Reshaping a minibinder against a rhodanese domain

A lone cysteine sits in a loop at the binding site of our target, a rhodanese domain-containing protein from Eubacteriales. Facing it is a helical minibinder of 67 residues. Every structure and binding effect we discuss is predicted by computation, and none is measured.

The target: MMNLVKEYFQGIPQDKYGIDLVKFEEMNIKGQLKGYILLDIREREKFNAFRIAGSINIPFREIGANLERIPKDQKIILICNTGFTAAQTSSLLNLLGYQTWTLRDGIEGYIDIGGEVERTRLAA

The starting binder: MTLAEFKALKMKAVIEILETWANSDDPESEEVLSESQRKKMEALVSVVYDGLESEEDAQKLIDILQQ

The binder's first helix runs past the target's Y8, L92, Q88 and F60. A loop then reaches that cysteine, C80, and the second helix crosses the target's F84 toward G18 and R104. Each swap changes the binder, and each mutant is compared with the reference, the best design so far.

With P27->L, would the binder hold the target more firmly? No, less firmly, the prediction says. The binder's loop proline rests on the target's F60 and makes a backbone hydrogen bond to T85. Leucine keeps F60 and reaches E43 and R61, but loses that bond. Proline's rigid ring probably holds the loop in a useful shape.

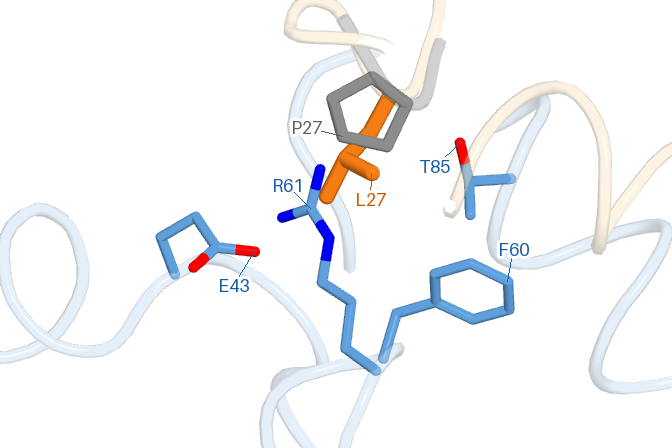
P27->L beside target E43, F60, R61 and T85, with the old side chain gray, the new one orange and target residues blue. Each close-up shows one of several predicted models, with close polar atoms joined by dashes; only those that persist from model to model count as bonds in the text.

Does the W21->Y mutant bind the target better or worse than the reference? Worse, as modelled. In the first helix, tryptophan spans the target's F60, F84, T85 and Q88, while tyrosine reaches only F60. Despite new contacts elsewhere, a single ring seems too small to cover this patch.

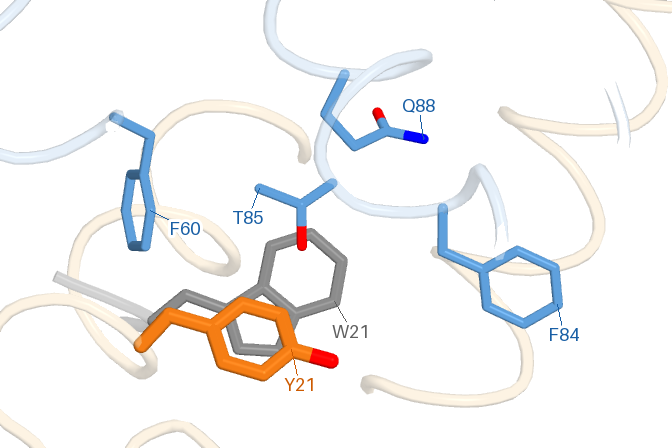
W21->Y with target F60, F84, T85 and Q88.

Does the Y49->L mutant gain or lose affinity? It loses predicted affinity. Both side chains lie against the target's G18, T102 and R104 from the second helix, but only tyrosine hydrogen-bonds to the backbone of G83. Leucine adds backbone bonds to G18 and R104, while the binder's V48 loses its own to G18. The missing hydroxyl and altered seating are likely costs.

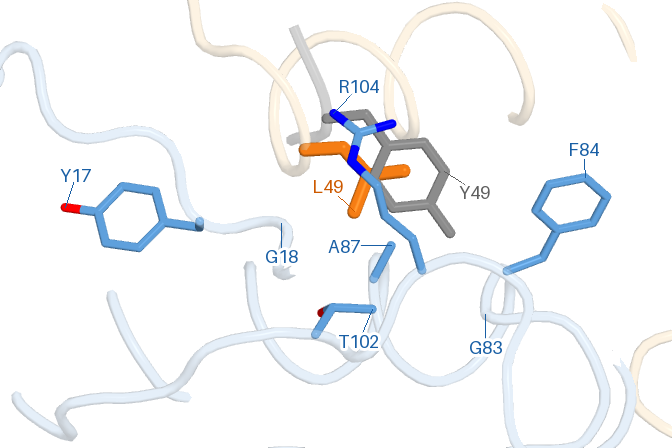
Y49->L with target G18, G83, T102, R104 and their neighbors.

Could G51->D cost the binder some grip? Yes, the predicted grip loosens. This loop glycine only grazes the target's K16. Aspartate might seem a natural partner for lysine, but the mutant cannot be placed reliably, so its contacts tell us nothing. Perhaps the turn needs glycine's backbone freedom.

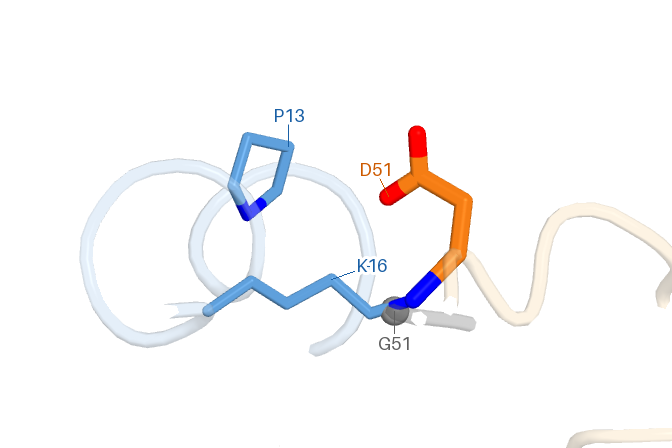
G51->D near target P13 and K16.

What does L18->F do to binding strength? The computed strength decreases. Leucine in the first helix nestles among the target's F60, Q88 and L92. Phenylalanine gives up Q88, and the binder's V14 and A22 lose touch with Q88 and F60 respectively. The ring may be too bulky to let its neighbors settle.

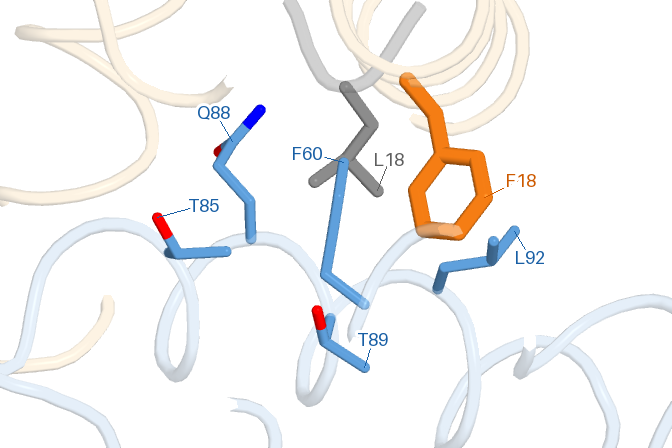
L18->F among target F60, T85, Q88, T89 and L92.

Does the V32->A/V45->T mutant bind more tightly than the reference? Yes, it is predicted to. Loop position 32 makes no lasting target contact with either side chain. In the second helix, threonine keeps valine's contact with the target's F84, adds A87 and hydrogen-bonds to Q88. A hydroxyl on a valine-sized side chain plausibly suits this partly polar spot, but neither swap is tried alone, so we cannot divide the credit. Both enter the reference.

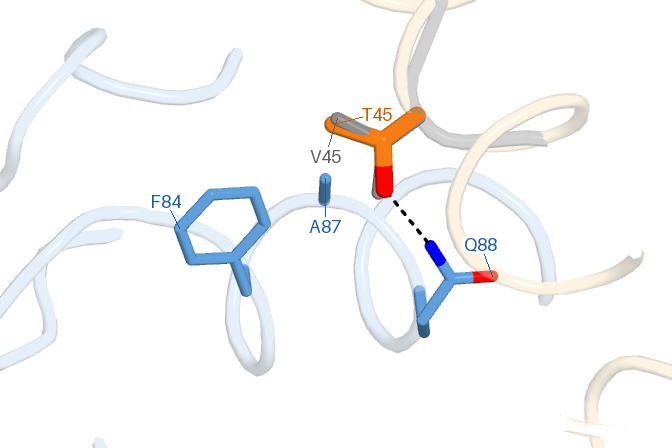
V45->T with target F84, A87 and Q88.

Given V14->I, would the binder hold on more firmly? Yes, more firmly, according to the model. Valine in the first helix touches the target's Q88 and L92; isoleucine touches Q88 and S91, and the binder's Y49 picks up A87. The extra carbon may fill the space against the target helix better. We carry I14 forward.

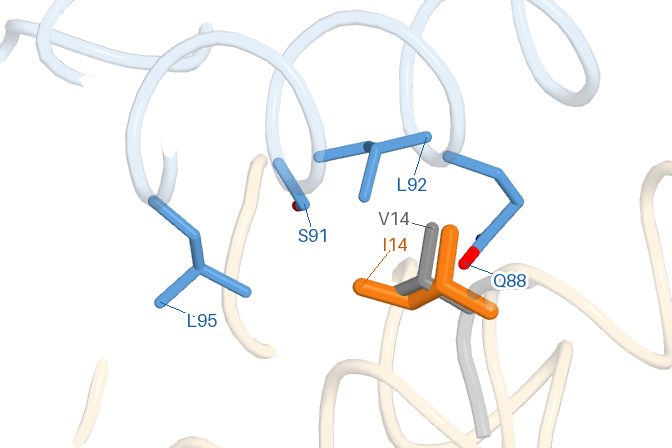
V14->I facing target Q88, S91, L92 and L95.

With V47->M, does the binder hold the target better or worse? Neither; predicted binding looks about equal. Valine in the second helix has no consistent partner, whereas methionine reaches the target's D15. A greasy chain probably gains little against a carboxylate, and other contacts both appear and vanish. The reference keeps valine.

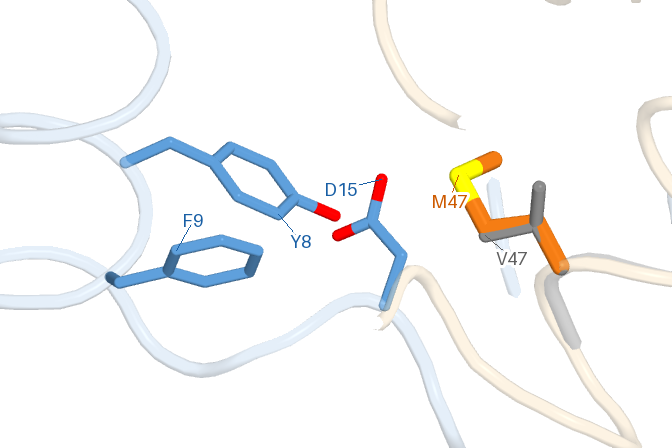
V47->M with target Y8, F9 and D15.

Is affinity gained or lost with L44->R? A great deal is lost in the prediction. Leucine in the second helix only brushes the target's Q88. Arginine forms a salt bridge with D15 and a hydrogen bond to S91, yet the binder's Y49 comes away from G18, A87 and T102. The new polar links seem to be bought by unseating a more valuable neighbor.

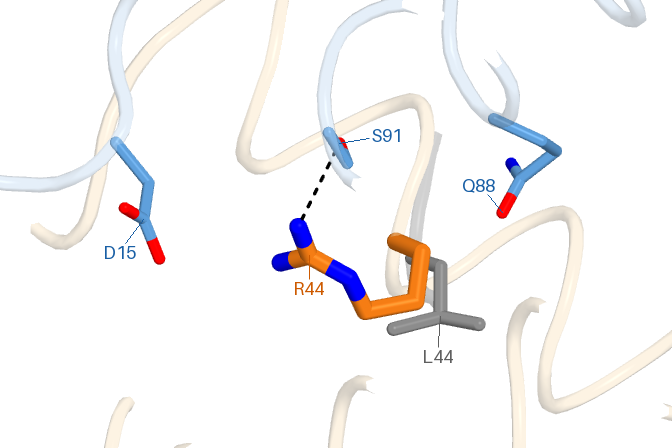
L44->R with target D15, Q88 and S91.

Could Y49->L, now made in the updated reference, cost some grip? Yes, the modelled grip loosens again. Leucine gains a backbone bond to the target's R104 but gives up tyrosine's contact with A87 and its bond to G83. Once more, the binder's V48 loses its packing on Y17 and its backbone bond to G18. The repetition suggests that tyrosine helps seat this whole stretch.

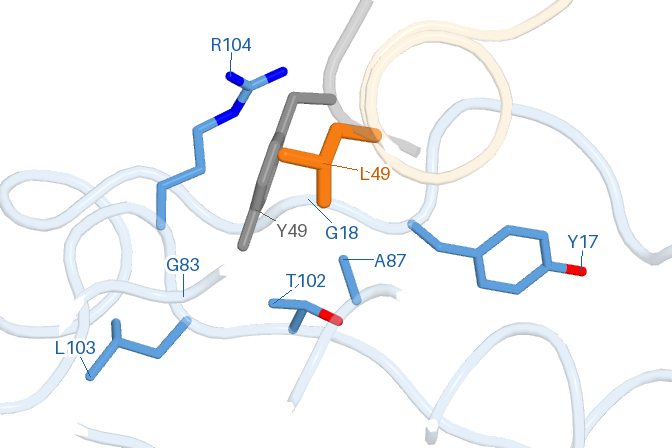
Y49->L with target Y17, G18, G83, A87, T102 and R104.

How does L18->Q affect binding strength? It decreases in the model. Glutamine keeps the target's F60 and trades leucine's Q88 contact for a hydrogen bond to T89. Meanwhile, the binder's W21 loses F84, and contacts with the target's Y17 and G18 slip. Taken with phenylalanine, this suggests the position prefers a nonpolar side chain of moderate size.

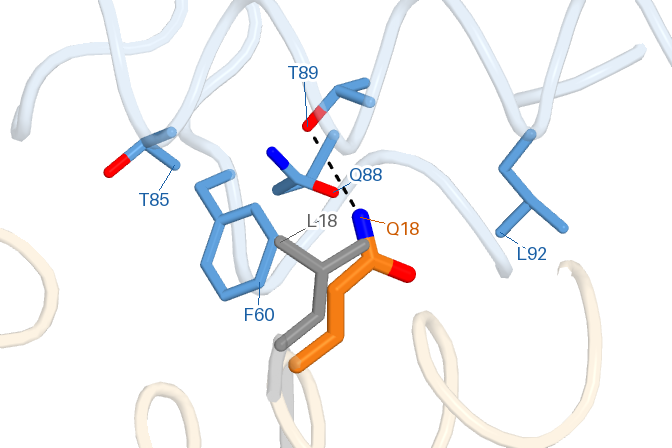
L18->Q among target F60, T85, Q88, T89 and L92.

Does the W21->D mutant bind more tightly? No, predicted binding is far weaker. Aspartate touches the target's F60 and hydrogen-bonds to T85, but abandons F84 and Q88. The binder's loop suffers too: S24 loses its bond to R61, and E28 stops packing against C80 and N81. A small charged group presumably replaces even less of tryptophan's broad surface than tyrosine does.

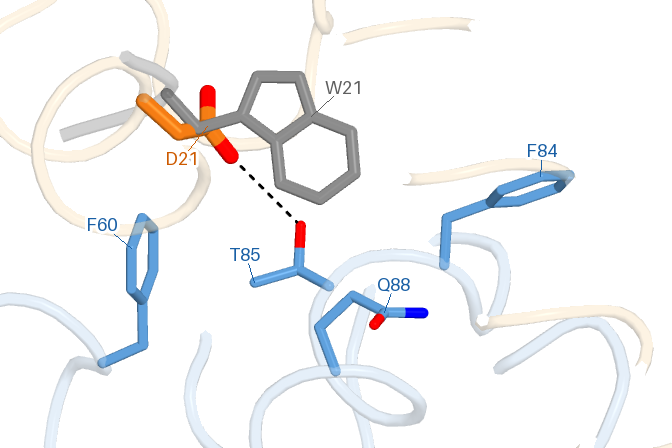
W21->D with target F60, F84, T85 and Q88.

With L44->M in place, would the hold be firmer? Yes, a firmer hold is predicted. Methionine settles against the target's Q88, which leucine hardly reaches. The binder's Y49 gains packing on G83 and a hydrogen bond to T102, and its L52 gains Y8. Arginine is long and flexible too, so methionine's advantage may be reach without charge. M44 joins the reference.

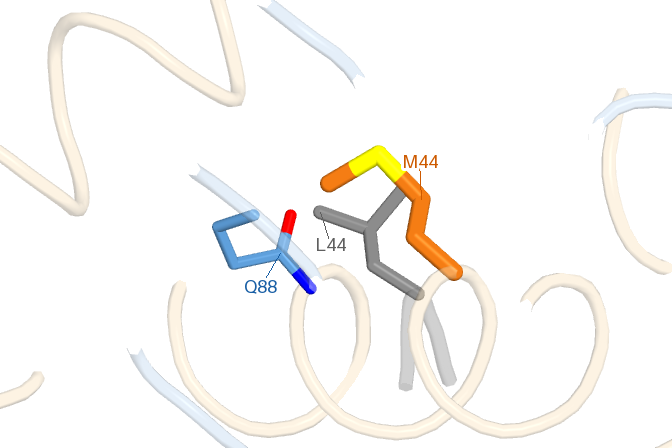
L44->M beside target Q88.

Does A22->Q leave the binder holding the target better or worse than the reference? Worse, by computation. Alanine, late in the first helix, sits against the target's F60 and R61, with a backbone hydrogen bond to R61. Glutamine keeps that bond and adds one to R61's backbone, but no longer packs on R61, and the binder's L3 leaves Y8. A small side chain may simply allow a closer fit.

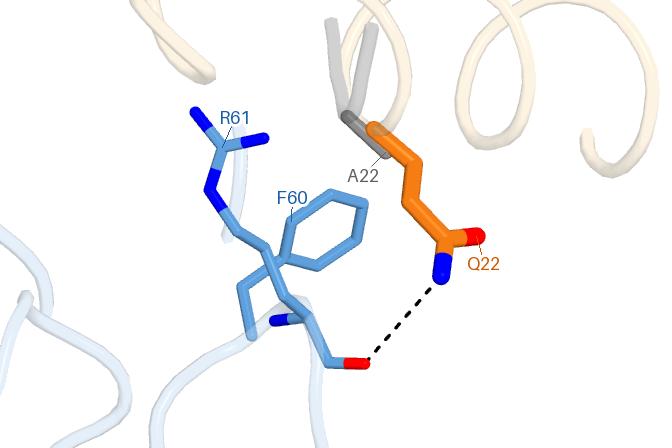
A22->Q with target F60 and R61.

Does the L18->Y/E28->M mutant gain or lose affinity? It loses heavily in the prediction. In the reference, L18 contacts the target's F60 and Q88, while E28 lies against C80 and hydrogen-bonds to T82, T85 and the backbone of N81. The mutant has no trustworthy pose. Methionine cannot reproduce that polar network, and tyrosine may crowd position 18, but either swap or both could be responsible.

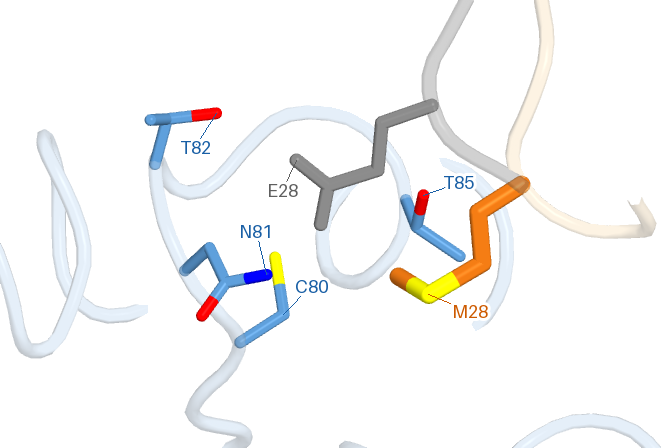
E28->M at target C80, N81, T82 and T85.

Could F6->L/G51->N cost the binder some of its grip? Yes, the computed grip loosens sharply. Leucine in the first helix keeps phenylalanine's partners, the target's L4 and Y8, and asparagine gains a hydrogen bond to K16. These contacts do not explain the drop. A smaller side chain at 6 or a strained turn at 51 might, but this pair cannot separate them.

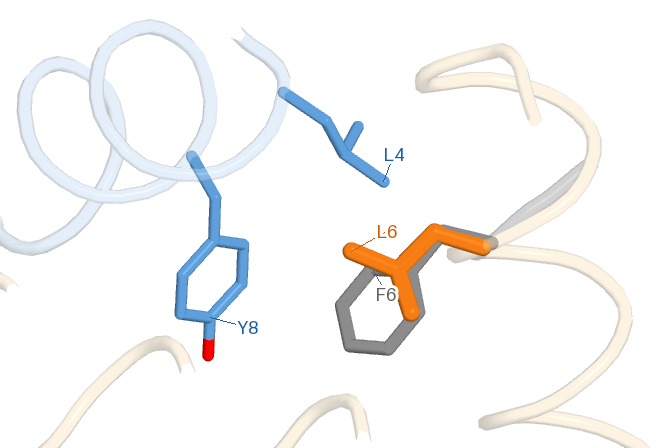
F6->L against target L4 and Y8.

What is the impact of L52->G on binding strength? The predicted strength falls steeply. This loop leucine lies on the target's Y8 and F9, whereas glycine scarcely meets F9. The binder's Y49 also loses G83, A87 and its hydrogen bond to T102. Removing the side chain probably both uncovers the aromatic patch and loosens the adjoining stretch of binder.

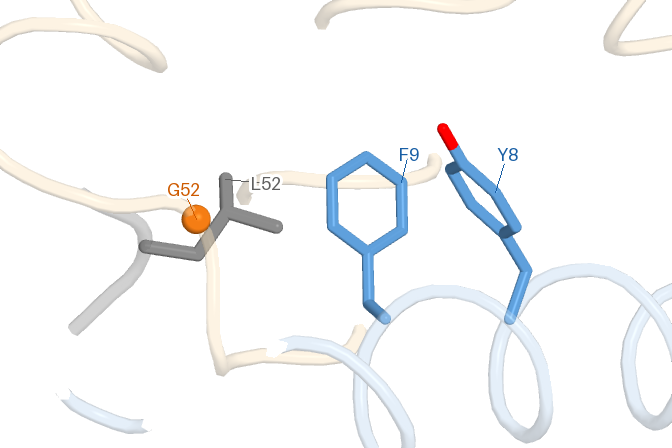
L52->G with target Y8 and F9.

The best design overall carries V14->I/V32->A/L44->M/V45->T. It is predicted to bind far better than the start, with a confidently modelled interface.

Its sequence: MTLAEFKALKMKAIIEILETWANSDDPESEEALSESQRKKMEAMTSVVYDGLESEEDAQKLIDILQQ

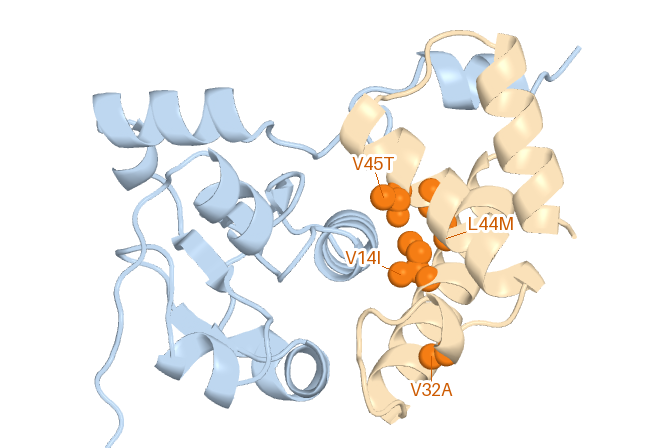
The final complex, with the target pale blue, the binder pale orange and side chains that differ from the start as orange spheres.

So what does this target want? The predictions favor broad packing around its F60, F84 and Q88, supplied by the binder's large W21 and medium, nonpolar L18, with a small A22 and a rigid P27 nearby. Along the target helix bearing Q88, they favor isoleucine at binder position 14 and uncharged methionine at 44. Threonine at 45 offers Q88 a hydrogen bond, though its support comes only together with A32.

Farther along the binder, they favor Y49, whose ring and hydroxyl engage the target's G18, G83 and T102, and a hydrophobic L52 over Y8 and F9. Keeping the binder's E28 in the polar loop around the target's C80, along with its F6 and G51, looks prudent on less direct evidence, while methionine at 47 brings no predicted benefit.

The models argue against shrinking binder positions 21, 49 or 52, putting a ring or an amide at 18, and placing arginine at 44. Here a new hydrogen bond or salt bridge repeatedly fails to improve predicted binding when existing packing is lost along the way.